Side-chain edits in a minibinder against YhbY

This site on YhbY, a ribosome assembly RNA-binding protein from Piscirickettsiaceae, posed a mixed chemical problem. A helix displayed lysine, arginine, glutamine and histidine beside a strand bearing an exposed isoleucine, so a binder had to cover nonpolar surface while accommodating charged and polar groups.

Target sequence: MSKNQKLSIQQIKFLRGIAHGLNPVVTIGINGVTDSLMEEVESSLAHHELLKIKLAAAERDDRKTIIDHVVQQTGSQLVQSIGKVFVIFRAKEKSEIILPK

Starting minibinder, 87 residues: LRRRVRRLIRIFFRIQYRLAERGASLSILFAVYYFQYNYLMAVAGDDEEVKEEIDRRLSPVEEALFRAEEEEDPEIYYRFITRLVNQ

Predicted starting complex, target first:
Amino acid sequence: MSKNQKLSIQQIKFLRGIAHGLNPVVTIGINGVTDSLMEEVESSLAHHELLKIKLAAAERDDRKTIIDHVVQQTGSQLVQSIGKVFVIFRAKEKSEIILPK
Amino acid sequence: LRRRVRRLIRIFFRIQYRLAERGASLSILFAVYYFQYNYLMAVAGDDEEVKEEIDRRLSPVEEALFRAEEEEDPEIYYRFITRLVNQ
Repeated sequence: MSKNQKLSIQQIKFLRGIAHGLNPVVTIGINGVTDSLMEEVESSLAHHELLKIKLAAAERDDRKTIIDHVVQQTGSQLVQSIGKVFVIFRAKEKSEIILPK
Repeated sequence: LRRRVRRLIRIFFRIQYRLAERGASLSILFAVYYFQYNYLMAVAGDDEEVKEEIDRRLSPVEEALFRAEEEEDPEIYYRFITRLVNQ
């Protein structure tokens, strides 16, 4: 699945089911989206197609901007955003997650 | 197929209600919800009209779970599912 393929509603909810059991792997702290953070996110996505990220210090109004930035920079898709946690998906070349049609 | 899916939806709402009655955590309620959603979609197969009905009937349940999680208040969900089942 290429990074340009838009996930369907069914595919998003399928991924939400998997993501619900995940722990946050990456935390975005008070320094926000740094180059070091983006390297960590990119490395994590290379290993895991589905990644849960915590926004530890962001104000509610700033969360969307941060999420949009991460999604844009990684070429991922937003699966879920609840409170201070969001989940992104980017299929690997040898994808391990089989999406419903 | 439509009759079968409607019957399954009623059973699944009763399961959610029973879990809420016992004070199940939002984590458990979410996990069961997504299992139920994916199960129904598998039953519907390629029937787009049935898939649309599943989304219509189940999306309010997901929305209530999101509100309860955002507010950190499971009672928002418990009240919602109780009303849904007892209508």

Every structure and effect described here was computed, and none was measured.

In the starting model, the binder's helix 2 lay along the target helix from Q10 to H20. Its helix 3 ran past target Q10, K13 and R16 toward I82 and G83. Each round began from the best design so far, and only improvements were carried forward.

1. A31G, in helix 2, was predicted to boost binding and was kept. Alanine and glycine both merely grazed target H20, so the contacts did not explain the benefit of removing a methyl group.

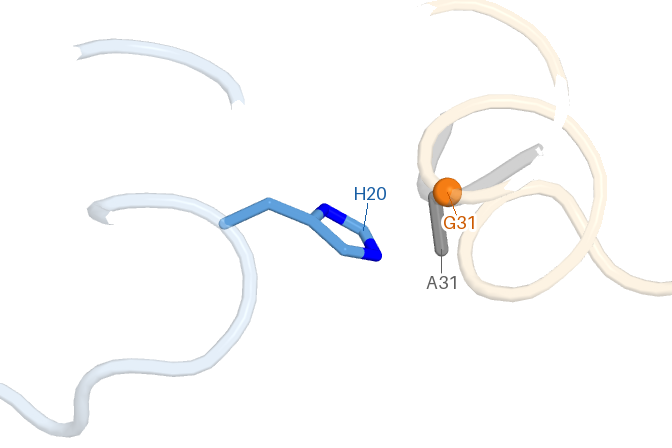
A31G beside target H20, with the old side chain in gray, the new one in orange and target residues in blue. Dashes in these pictures mark polar contacts in a single prediction; the discussion ignores those that don't recur across predictions.

2. P74M, in helix 4, had a strongly negative predicted effect. The proline had made no lasting contact with the target, yet the variant could not be placed reliably. An indirect effect on the binder's fold was possible, since proline restricts the backbone.

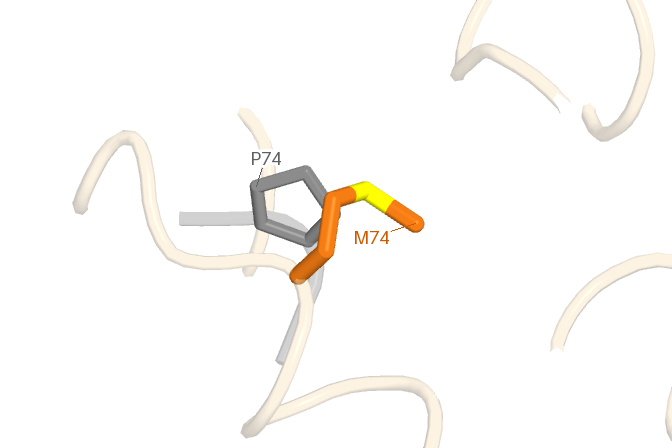
P74M overlaid on the earlier pose, with no target residue close enough to draw.

3. F30R and G31S in helix 2, with V50L and S59A in helix 3, were expected to hurt badly. Binder F30 and G31 had brushed target H20, V50 had lacked a regular partner, and S59 had hydrogen-bonded to target K13. No dependable pose remained. Losing that hydroxyl or adding positive charge near a basic surface may have contributed, but neither was tested alone.

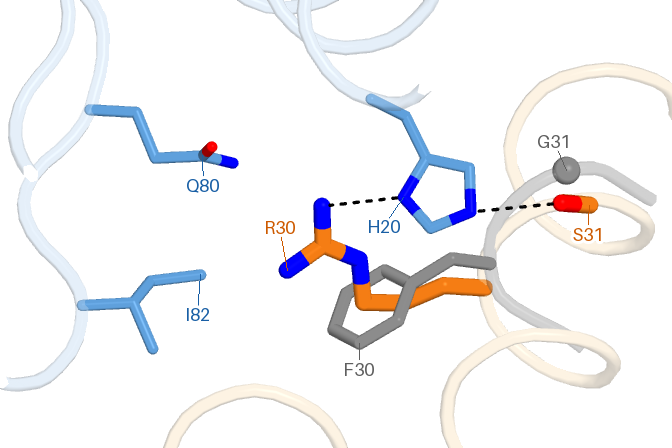
F30R and G31S with target H20, Q80 and I82.

4. Y37Q, in helix 2, was computed to be highly unfavorable. The tyrosine had rested against target Q10 and K13, and without it the binder's placement became uncertain. Glutamine probably could not replace the broad surface that a ring offers to those long side chains.

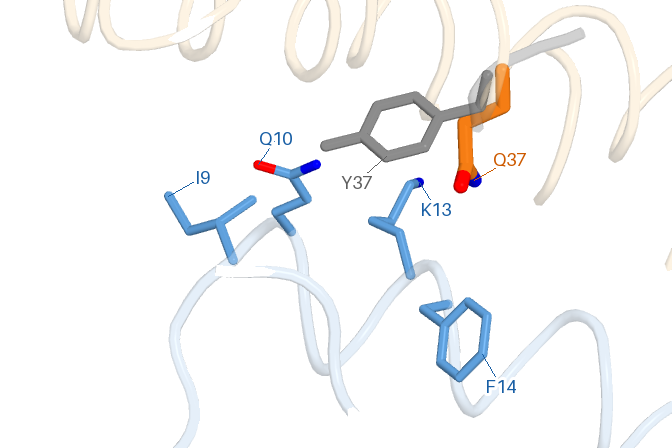
Y37Q with target I9, Q10, K13 and F14.

5. N38T in helix 2, together with E62N, E69N and E70Q in helix 3, was predicted to diminish binding sharply. Binder N38 had touched target F14, and E62 had formed salt bridges with target K13 and R16. Binder E69 had leaned on target I82, while E70 made only glancing contacts. The variant had no convincing pose, plausibly because three negative charges were removed, though the blame could not be divided.

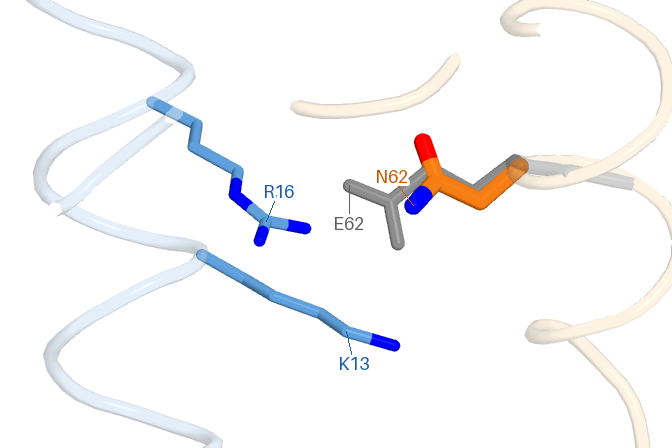
E62N overlaid on the earlier pose, with target K13 and R16.

6. For S27D and Y37E in helix 2, plus F66W and E69N in helix 3, the predicted effect was negative. The binder shifted, and its residue 27 lost a backbone hydrogen bond to target H20. Binder E37 traded ring packing for a salt bridge with target K13, W66 stayed against target R16 and I82, and N69 hydrogen-bonded to the backbone of target S81 and G83. New contacts, including some with target R60, apparently did not repay the losses at target Q10, G17 and H20.

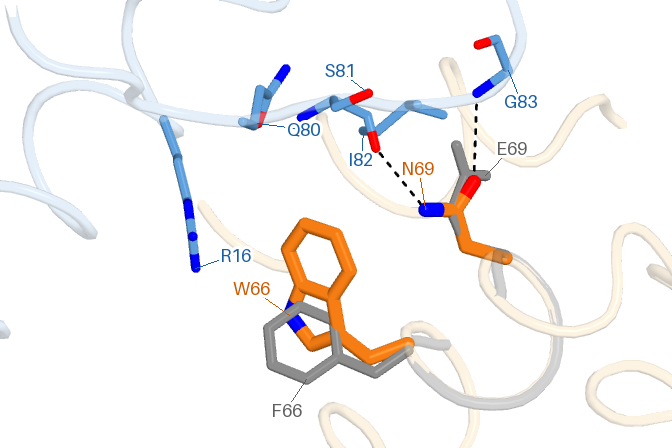
F66W and E69N with target R16, Q80, S81, I82 and G83, the old binder overlaid on the new pose.

7. E62Y, in helix 3, was expected to hurt severely. Glutamate had paired with both target K13 and R16, and the tyrosine variant found no trustworthy placement. A neutral, bulky ring cannot form those salt bridges, which suggested that this spot needed a carboxylate.

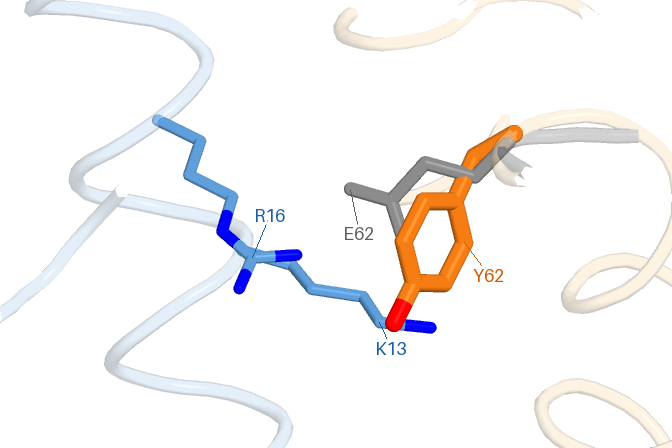
E62Y overlaid on the earlier pose, with target K13 and R16.

8. N38L, in helix 2, was computed to be very unfavorable. Asparagine had sat against target F14, and leucine left the complex poorly defined. Although leucine often suits an aromatic neighbor, its bulkier end may have fitted badly here.

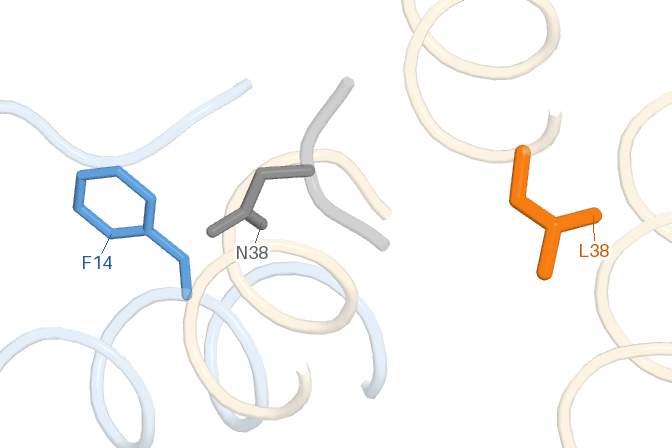
N38L overlaid on the earlier pose, beside target F14.

9. S59K, in helix 3, was predicted to diminish binding. Serine's hydrogen bond to target K13 disappeared, and lysine found no stable partner, perhaps because the like charges repelled. Hydrogen bonds appeared elsewhere, but binder S27, Y34 and Y37 lost their respective contacts with target H20, G17 and Q10.

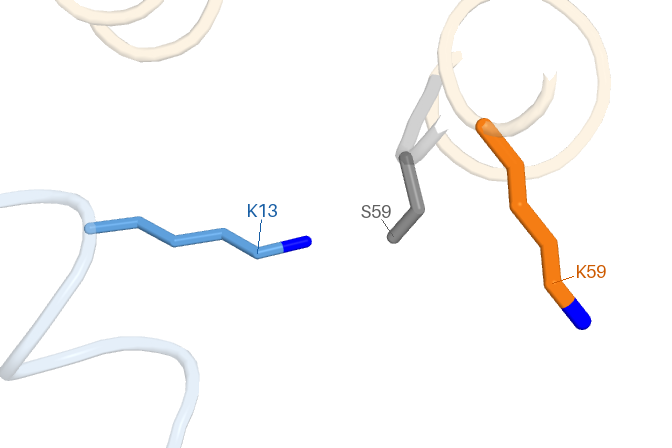
S59K beside target K13.

10. The predicted effect of Y34Q, in helix 2, was strongly negative. The ring had covered target R16 and G17, and its replacement gave no reliable arrangement. Glycine leaves a shallow hollow on a helix, which a flat aromatic group probably filled better than a flexible amide could.

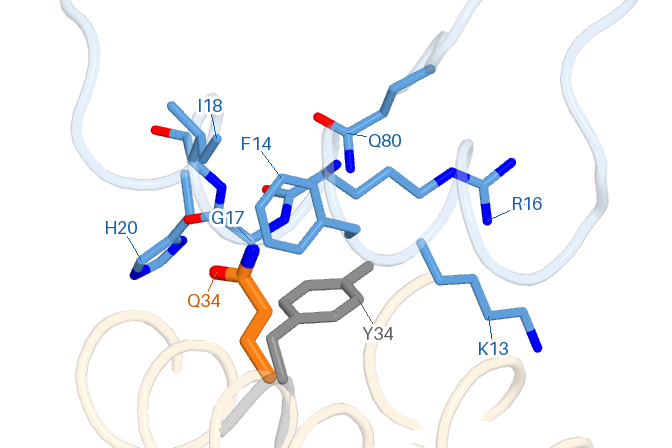
Y34Q overlaid on the earlier pose, with target residues including R16, G17, H20 and Q80.

11. K51R, in helix 3, was expected to hurt greatly. Arginine preserved both the charge and the hydrogen bond to target Q10. Binder D55 gained a hydrogen bond to that glutamine, while binder Y37 stopped packing against it. This modest rearrangement did not fully explain so large a penalty.

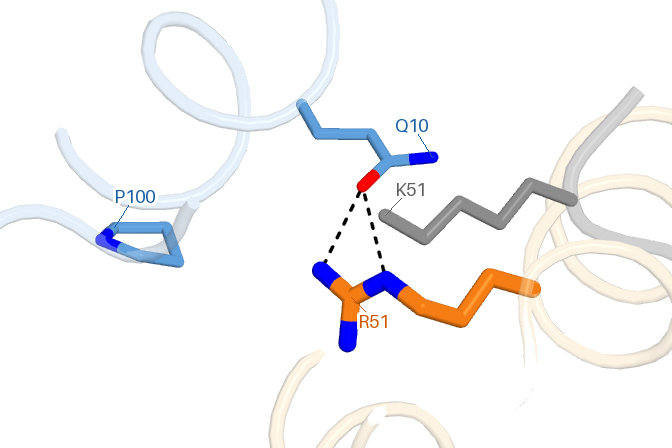
K51R with target Q10 and P100.

12. E69D, in helix 3, was computed to be unfavorable. The shorter acid still touched target I82 and added a hydrogen bond to the backbone of target G83. Other polar contacts formed too, including a salt bridge from binder E72 to target R60. As in round 9, however, helix 2 lost contacts with target H20, G17 and Q10, which seemed to matter more.

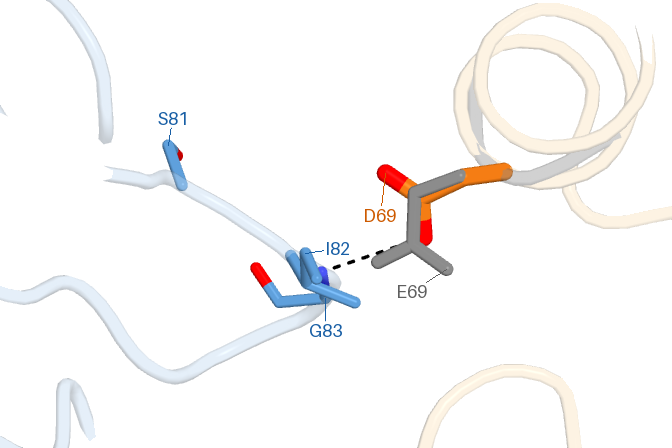
E69D with target S81, I82 and G83, the old binder overlaid on the new pose.

13. N38H, in helix 2, was predicted to diminish binding steeply. Asparagine's contact with target F14 gave way to an unresolved pose. Both a polar ring and nonpolar leucine had now fared poorly, hinting at limited room.

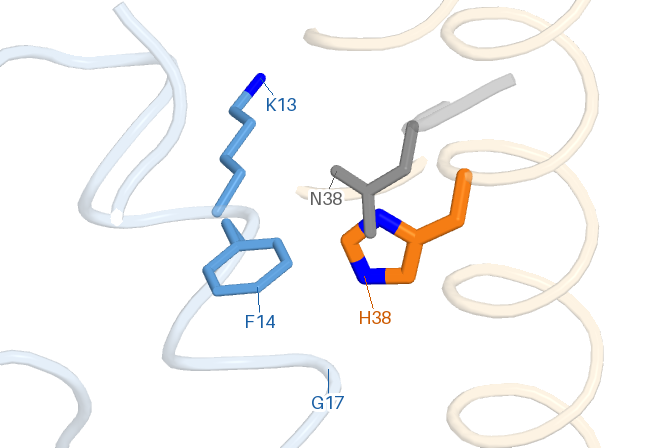
N38H with target K13, F14 and G17.

14. F66W alone, in helix 3, had a large negative predicted effect. Phenylalanine had nestled against target R16 and I82, whereas the tryptophan variant could not be positioned with confidence. The indole may have been too large for this arrangement, since in round 6 it had been accommodated alongside other edits in a shifted pose.

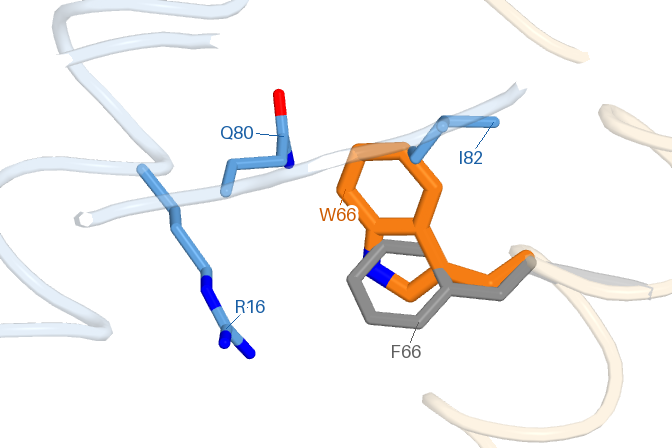
F66W overlaid on the earlier pose, with target R16, Q80 and I82.

15. M41Q, in helix 2, was expected to hurt. Both side chains lay against target Q10, but that residue lost its contacts with binder Y37 and K51 and hydrogen-bonded to binder D55 instead. Replacing a nonpolar thioether with an amide may have disturbed this cluster.

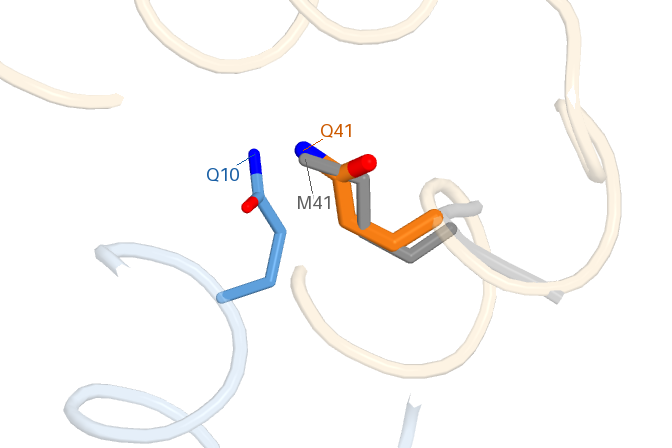
M41Q beside target Q10.

16. F30M, Y33F and N38G in helix 2, with F66I in helix 3, were computed to be favorable, and all were kept. Binder M30 settled against target H20, which phenylalanine had only skimmed. Binder F33 gave up a faint contact with target K13, G38 no longer reached target F14, and I66 retained target I82 but not R16. Binder Y34 gained a hydrogen bond to target Q80, while K51 lost its bond to target Q10. Smaller side chains may have let the helices seat better, although no single edit could be credited.

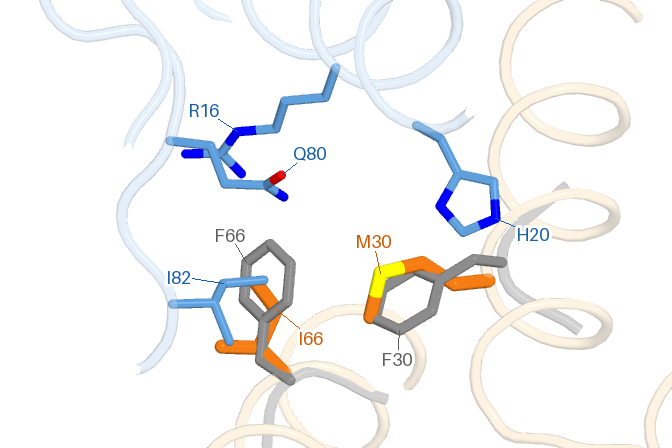
F66I and F30M with target R16, H20, Q80 and I82.

17. D55N, in helix 3, was expected to help and was retained. Aspartate had lightly touched target Q10 and K13, and asparagine was similarly peripheral at target I9 and K13. Binder K51 regained its hydrogen bond to target Q10, while binder S59 lost its bond to target K13. Removing a nearby negative charge may have freed K51 to face the target.

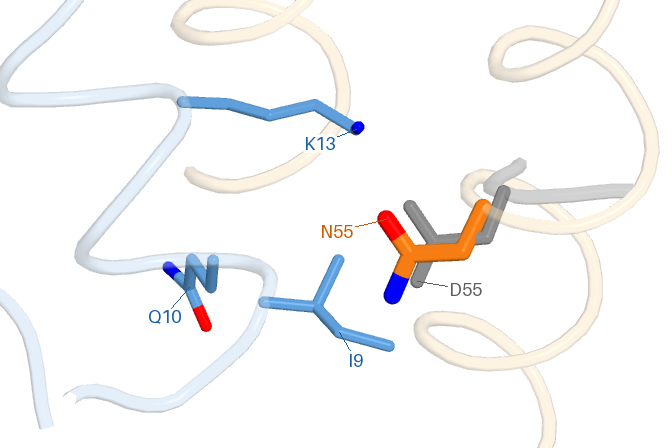
D55N with target I9, Q10 and K13.

The best design overall came from round 17 and carried F30M, A31G, Y33F, N38G, D55N and F66I. Together these edits were predicted to boost binding greatly over the start, and the interface was modelled with confidence.

Final sequence: LRRRVRRLIRIFFRIQYRLAERGASLSILMGVFYFQYGYLMAVAGDDEEVKEEINRRLSPVEEALIRAEEEEDPEIYYRFITRLVNQ

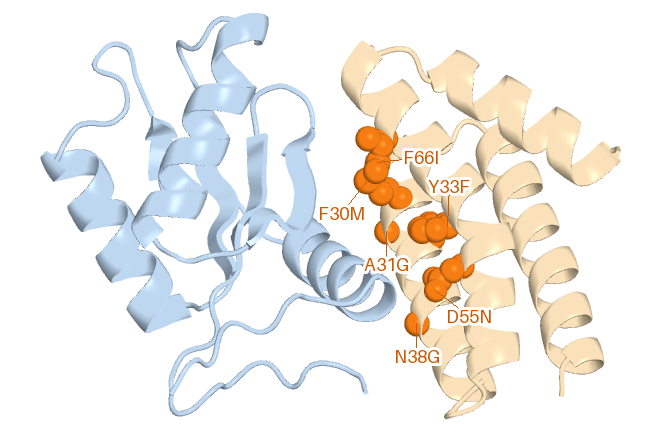
The final complex, with the target in pale blue, the binder in pale orange and side chains that differ from the start as orange spheres.

The predictions favored two tyrosines on the binder's helix 2: Y34 over target R16 and G17, hydrogen-bonded to target Q80, and Y37 against target Q10 and K13. On helix 3 they favored a glutamate at 62 to bridge target K13 and R16. Around target Q10, methionine at binder position 41 and lysine at 51 were preferred, and beside target I82, glutamate at 69 did better than aspartate. The best model also held target H20 with binder S27 and M30, target I82 with I66, and the backbone of target G83 with E70. Glycine at binder position 31 and neutral asparagine at 55 each helped alone, whereas M30, F33, G38 and I66 were supported only as a group.

The predictions disfavored extra bulk at binder positions 38 and 66, lysine at 59, and replacing P74 with methionine. Even conservative edits could be costly, and additional polar contacts did not appear to compensate when Y37 lost its packing against target Q10.